Interviewer: A phenylalanine stands out on one helix of this site, beside a leucine and among polar side chains. What protein is this?

Designer: A bacterial AraC-like DNA-binding protein, possibly just one domain. Every structure and outcome here is a computer prediction, with nothing measured in a lab.

Interviewer: The target reads: MPDQEFPKLYLYRRIVQAKLFIDAHSAERIDATDIADEACYSKYHFIRTFRDIYGKTPHQYLTAVRVDKAKALLETGMPVTEVCLSVGFDSLGSFTGLFKRRTGVTPSTFQRERLARRQRMDKAPLSFVPGCFAALYSGRENSNTREAT

The starting minibinder reads: DKDDDDIFVVPVPPNGAESVIVEVVDPGGRLERFVIFVKRKGNTLTVRVNDDEYTYKFSRDRPKVIYFPDLELIIFVDDDNNVIVIVSPSRRR

Backbone model:
Amino acid sequence: MPDQEFPKLYLYRRIVQAKLFIDAHSAERIDATDIADEACYSKYHFIRTFRDIYGKTPHQYLTAVRVDKAKALLETGMPVTEVCLSVGFDSLGSFTGLFKRRTGVTPSTFQRERLARRQRMDKAPLSFVPGCFAALYSGRENSNTREAT
Amino acid sequence: DKDDDDIFVVPVPPNGAESVIVEVVDPGGRLERFVIFVKRKGNTLTVRVNDDEYTYKFSRDRPKVIYFPDLELIIFVDDDNNVIVIVSPSRRR
Repeated sequence: MPDQEFPKLYLYRRIVQAKLFIDAHSAERIDATDIADEACYSKYHFIRTFRDIYGKTPHQYLTAVRVDKAKALLETGMPVTEVCLSVGFDSLGSFTGLFKRRTGVTPSTFQRERLARRQRMDKAPLSFVPGCFAALYSGRENSNTREAT
Repeated sequence: DKDDDDIFVVPVPPNGAESVIVEVVDPGGRLERFVIFVKRKGNTLTVRVNDDEYTYKFSRDRPKVIYFPDLELIIFVDDDNNVIVIVSPSRRR
């Protein structure tokens, strides 16, 4: 009776489990291909279904999570080399190249611009007017807590 | 992290409604509680998470992901034409 529904439910449940695993372990040494569940009928189908649901392959999603965490750490003033290791990269060159491809600027440029922007806000609070209130309010709801980008 | 403990499955019968409470432990160990109401009419699903209500058209051929501040929902139709809602933590959460 439930033969057809078990494969679909099982697959989508495993997709969610993979996404949650990436969210929780993104800084660890994990290979994106290791994320694909061998227990599913096909790795190809698993990866394709993950992309259909989340808009990214598991590897692309891991990369996006790492970049998002890197942005948050850079905004605290953490040294770029320390950020690189903290978000799971072995090589500063790989980190810098990927970060620039995703954000348009290098990690050090991103950090410098964000810290300078924060200093301007501190010195000129009126530029932080209620008109920007809705955008600031929305930004706090996104990837939140403590990572305001 | 216990992957299965953070994933909840809510079947929604045809033209029916389900109301469930989902409890999720945040990273600080604090329990967060969500009241989720789902109601199906045809290919339309109404979802309320606490006080926020949204209406979605869904398709048999594609799952739909809906994001809330602390949760995500995947909505799909199984081969028996049942609507299944999978509830899990959001990354933001």

How do they meet?

Designer: The binder's strands and loops lie against target helices. Its Asp4 pairs with target Arg13, its Glu72 with Lys19, and its Ile7 rests on Val16, Gln17 and Leu20. Throughout, mutated residues are the binder's, and the partners they touch are the target's. Each mutant is compared with the reference, the best design so far.

Interviewer: Take glutamate in place of Lys2, phenylalanine in place of Asp3, leucine in place of Pro27 and tyrosine in place of Arg91. All are in loops, and only Arg91 has a steady partner, Asp23. Is binding worse or better?

Designer: Better, as predicted, so this becomes the reference. The pose shifts. Glu2 hydrogen-bonds to His25, Phe3 covers Leu20 and Phe21, Leu27 meets Ala24, and Tyr91 keeps Asp23. Burying that greasy patch probably helps, though the mutations share the credit.

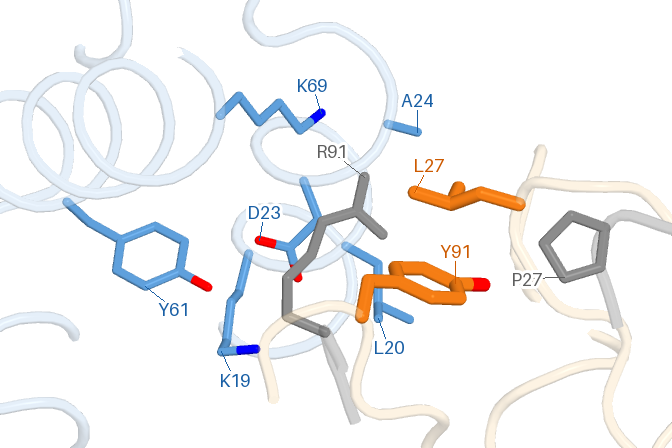
Tyrosine at 91 and leucine at 27 near target Leu20, Asp23 and Ala24, with old side chains gray, new ones orange and target residues blue. Only one of the repeated predictions is pictured each time, with dashes for its possible hydrogen bonds; the text follows the consensus of the predictions, so the two can differ.

Interviewer: With lysine in place of Pro11, aspartate in place of Asn50 and phenylalanine in place of Tyr67, would it hold more firmly? Only Tyr67, on a strand, even grazes the target, at Tyr54.

Designer: More firmly, the prediction says, and all three are kept. None makes a steady contact, so the interface doesn't explain it.

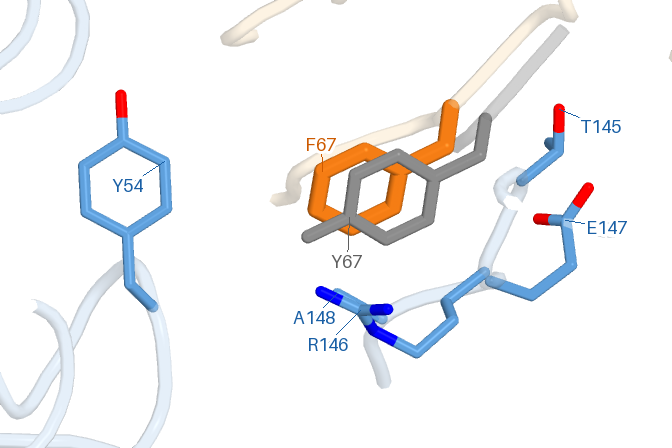
Phenylalanine at 67, with target Tyr54 and Arg146.

Interviewer: Are asparagine in place of Asp6 and leucine in place of Ile74 harmful or helpful? Loop residue Asp6 has no steady partner; strand residue Ile74 touches Val16 and Ile53.

Designer: Helpful in the model, and both carry forward. Leu74 keeps those partners and adds Tyr12, while binder Val77 gains a backbone hydrogen bond to Lys8. Leucine, branching farther from the backbone, may fit this hydrophobic surface better, though Asn6 could contribute.

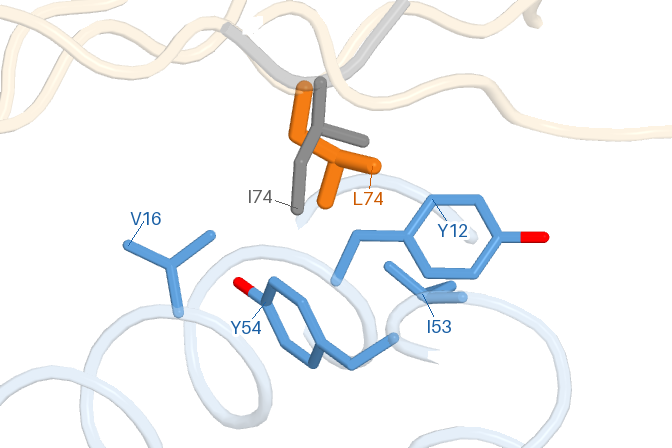
Leucine at 74, with target Tyr12, Val16, Ile53 and Tyr54.

Interviewer: Now histidine in place of Asp1, methionine in place of Phe3, aspartate in place of Leu27 and glutamate in place of Asp79. These loop residues touch, respectively, Gln17; Leu20, Phe21 and Ala24; Ala24; and, faintly, Lys8. Is this a weaker binder?

Designer: Yes, predicted to be far weaker. The pose moves, Met3 lies on Gln17 and Phe21, Asp27 loses Ala24, and binder Glu2 leaves His25. Glu79 hydrogen-bonds to the Lys8 backbone, apparently too little to offset the lost hydrophobic cover.

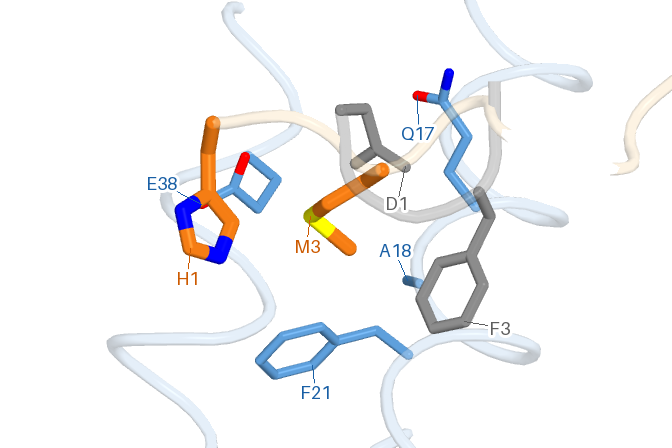
Methionine at 3 and histidine at 1 near target Gln17, Phe21 and Glu38, the old binder overlaid on the new pose.

Interviewer: Up, down or flat with phenylalanine in place of Leu27 and alanine in place of Val65? Leu27 rests on Ala24, and strand residue Val65 on Tyr54.

Designer: Predicted binding goes far down. No reliable pose emerges, so any reason is a guess: the ring may crowd Ala24, or alanine may leave a gap.

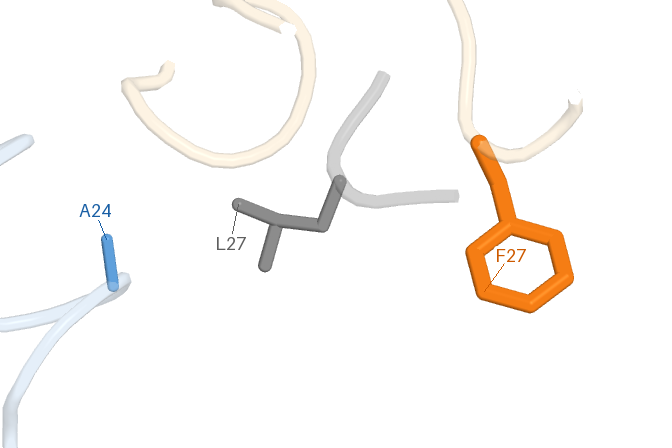
Phenylalanine at 27 near target Ala24, the mutant overlaid on the earlier pose.

Interviewer: Is it improved by tyrosine in place of Phe3, arginine in place of Asp70 and isoleucine in place of Val77? Phe3 covers the Leu20 patch, Asp70 has no steady partner, and Val77's backbone bonds to Lys8.

Designer: It appears not; predicted binding worsens. Ile77 keeps that bond and Arg70 finds no partner. Tyr3 hydrogen-bonds to His25, but no longer packs against Ala24, and binder Glu2 loses its packing on His25. The hydroxyl may disturb a snug arrangement.

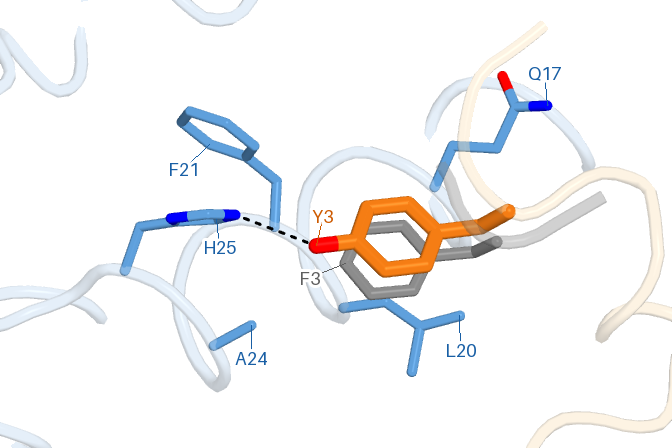
Tyrosine at 3, with target Leu20, Phe21, Ala24 and His25.

Interviewer: Worse or better with tyrosine in place of Arg60, which brushes Lys8, and methionine in place of Asp70, in its loop away from contact?

Designer: Worse, by prediction. Their contacts hardly change, and although binder Tyr91 slips off Ala24, the cause is unclear.

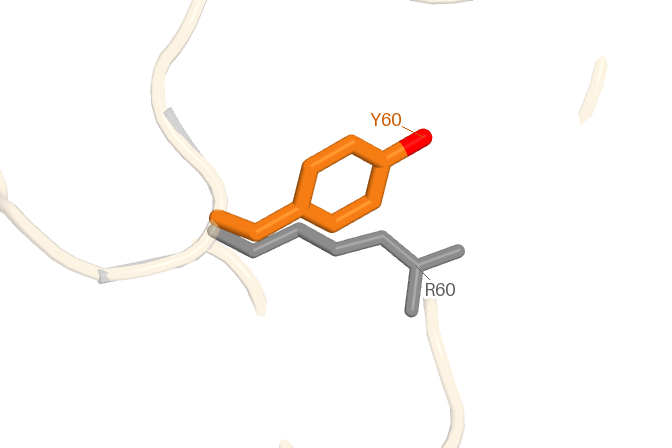
Tyrosine at 60, with no target residue near enough to draw.

Interviewer: Would valine in place of Leu27, tyrosine in place of Phe67 and valine in place of Leu74 tighten the hold? Leu27 touches Ala24, Phe67 skims Lys19, and Leu74 spans Tyr12, Val16 and Ile53.

Designer: No, the modelled hold loosens. Val27 loses Ala24, Val74 trades Tyr12 for Tyr54, and Tyr67 only grazes Tyr54. Valine may be too short at either leucine position.

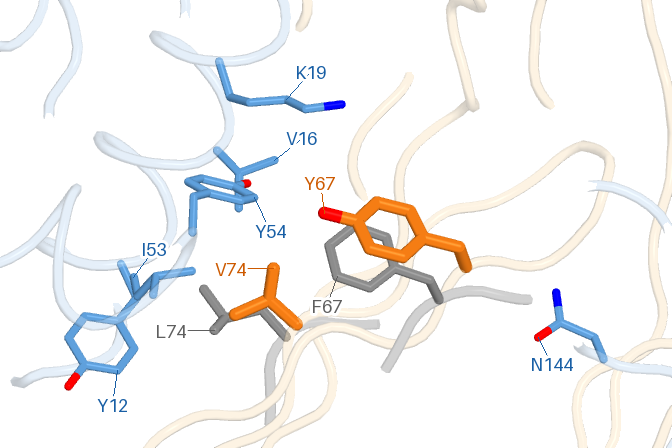
Valine at 74 and tyrosine at 67, with target Tyr12, Val16, Ile53 and Tyr54.

Interviewer: Harmful or helpful: phenylalanine in place of Asp1 and leucine in place of Asp4? Asp1 touches Gln17; Asp4 makes a salt bridge with Arg13 and hydrogen-bonds to Gln17.

Designer: Very harmful, the model says. The pose shifts, Phe1 finds Phe21 and Ile35, and Leu4 has no steady partner. Binder Glu2 and Phe3 lose His25 and Leu20 respectively. Asp4's carboxylate probably anchors this whole stretch.

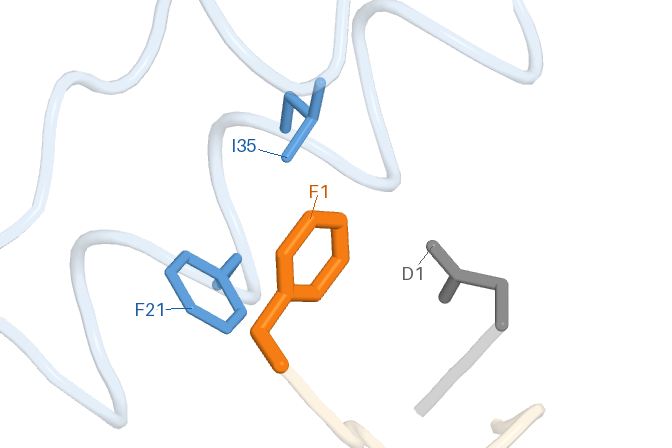
Phenylalanine at 1 near target Phe21 and Ile35, the old binder overlaid on the new pose.

Interviewer: Do asparagine in place of Val65, which lies against Tyr54, and valine in place of Phe67, which skims Lys19, weaken it?

Designer: No, predicted binding is about unchanged, so the reference stays. In a shifted pose, Asn65 still meets Tyr54 and Val67 brushes Arg140. This strand seems to tolerate some variation.

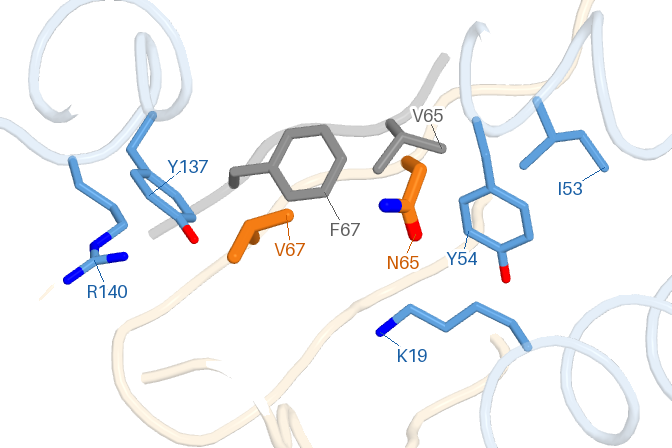
Asparagine at 65 and valine at 67, with target Lys19, Tyr54 and Arg140.

Interviewer: Up, down or flat with threonine in place of Val9 and proline in place of Arg92? Strand residue Val9 touches Leu9. Arg92, in the tail, touches Asp23 and Val65, hydrogen-bonds to Tyr61 and pairs with Asp68.

Designer: Essentially flat, as computed, and neither is kept. The pose shifts, Thr9 just grazes Arg13, and Pro92 loses every partner. Perhaps those polar links are worth little because water competes for them.

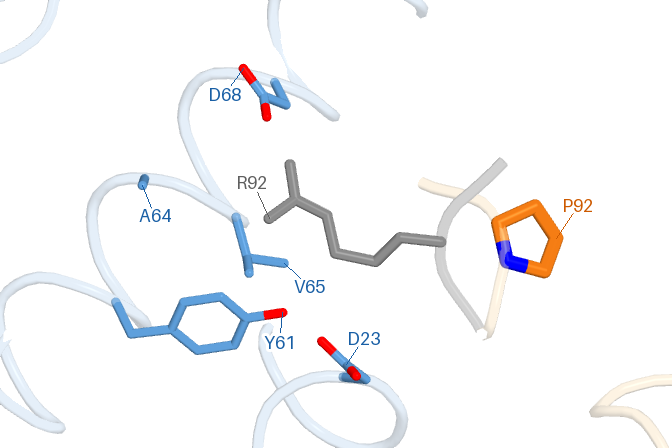
Proline at 92, with target Asp23, Tyr61 and Asp68.

Interviewer: Is it improved by alanine in place of Asp1, methionine in place of Leu74 and lysine in place of Arg92? That involves the Gln17 contact, the Tyr12 patch and the Asp68 bridge.

Designer: Apparently not; predicted binding worsens. The pose moves, and Ala1 and Lys92 lose their partners, though binder Arg93 takes over Asp68. Met74 keeps leucine's contacts. Since Arg92 looked dispensable, I suspect the loss of Asp1 or methionine's greater flexibility.

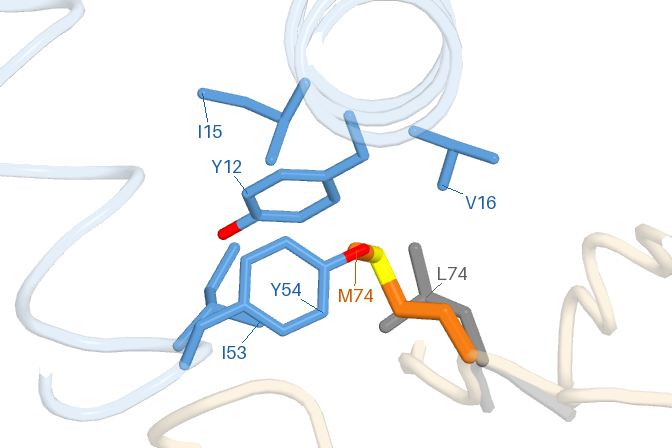
Methionine at 74, with target Tyr12, Val16 and Ile53.

Interviewer: Worse or better with glycine in place of Asp1, beside Gln17, and aspartate in place of Pro69, a loop residue without steady contact?

Designer: Worse, in the prediction. Neither new residue holds the target, and binder Asp4 loses its backbone hydrogen bond to Arg13. Both mutations could make their loops floppier.

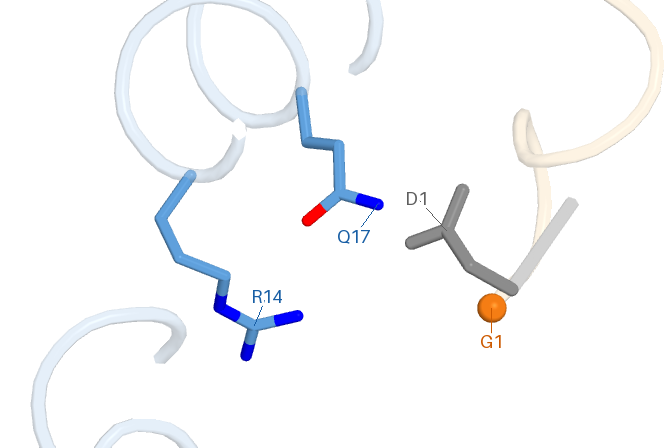
Glycine at 1, with target Arg14 and Gln17.

Interviewer: Consider glutamine in place of Asp1, tyrosine in place of Glu2, threonine in place of Phe67 and tyrosine in place of Pro89. The old residues meet Gln17, His25, Lys19 (faintly) and Leu20, respectively. A firmer hold?

Designer: No, a looser one is predicted. Tyr2 loses His25, Thr67 has no partner, and Gln1 and Tyr89 merely graze Phe21 and Leu20. Binder Leu27 also leaves Ala24. The larger rings apparently cannot replace the original fit.

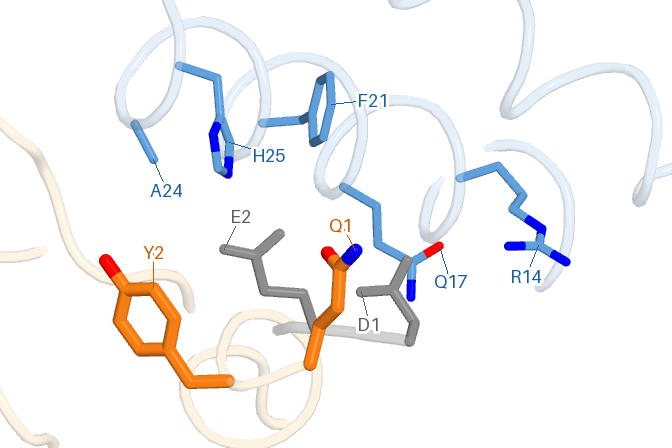
Tyrosine at 2 and glutamine at 1, with target Gln17, Phe21 and His25.

Interviewer: What about proline in place of Glu2, leucine in place of Val65, threonine in place of Ile84 and lysine in place of Tyr91? The first three touch His25, Tyr54 and, lightly, Leu9; Tyr91 covers Leu20, Asp23 and Ala24. Harmful or helpful?

Designer: Harmful, as modelled. The pose shifts, though Leu65 and Thr84 keep similar contacts. Pro2 loses His25, and Lys91 only brushes Asp23 and nearby residues. A broad ring probably suits that surface better than a flexible, charged chain.

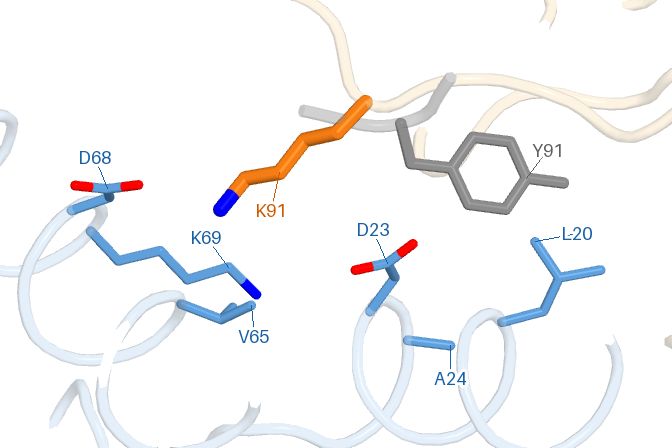
Lysine at 91, with target Leu20, Asp23, Ala24 and Asp68.

Interviewer: Do leucine in place of Phe3, tyrosine in place of Asp4, isoleucine in place of Val9 and isoleucine in place of Val65 weaken it? The old partners include Phe21, Arg13, Leu9 and Tyr54, respectively.

Designer: Yes, predicted binding is much weaker. The isoleucines keep their partners, but Leu3 just grazes Ala24, Tyr4 abandons Arg13 for Gln17 and Phe21, and binder Glu2 loses His25. Again, disrupting the amino-terminal loop looks costly.

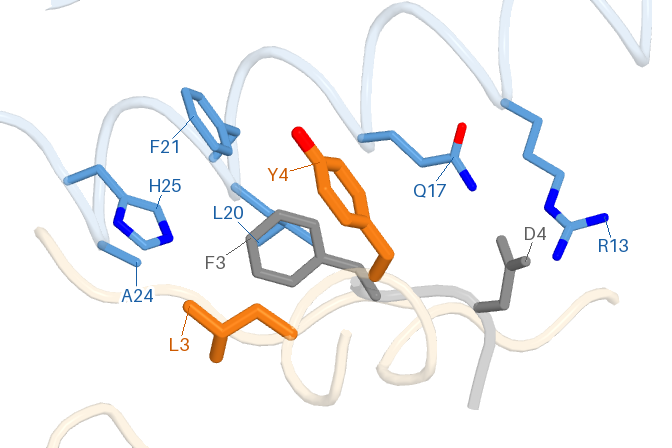
Leucine at 3 and tyrosine at 4, with target Arg13, Gln17, Leu20 and Phe21.

Interviewer: Which design is best overall?

Designer: The third mutant, carrying all the mutations of the first three. It is predicted to bind far better than the start, with a confidently modelled interface.

It reads: DEFDDNIFVVKVPPNGAESVIVEVVDLGGRLERFVIFVKRKGNTLTVRVDDDEYTYKFSRDRPKVIFFPDLELLIFVDDDNNVIVIVSPSYRR

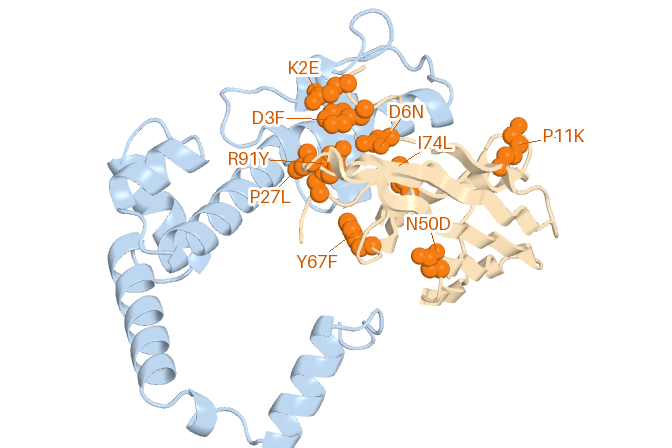
The final complex, target pale blue and binder pale orange, with changed side chains as orange spheres.

Interviewer: So what does this target want?

Designer: The predictions favor hydrophobic cover flanked by polar anchors. On the binder, that means phenylalanine at 3, leucine at 27 and tyrosine at 91, around target Leu20, Phe21 and Ala24. Leucine at 74 suits Tyr12, Val16 and Ile53, supported by the binder's untested Ile7, Phe76 and Ile86. Aspartate at 4 faces Arg13 and Gln17, and glutamate at 2 faces His25.

They disfavor hydrophobic or aromatic residues at 4, shortening either leucine, and giving up phenylalanine at 3. Every mutant replacing Asp1 also fares worse, while positions 9, 65, 67 and 92 tolerate some change. Because the mutations come in groups, each single-position preference remains an inference.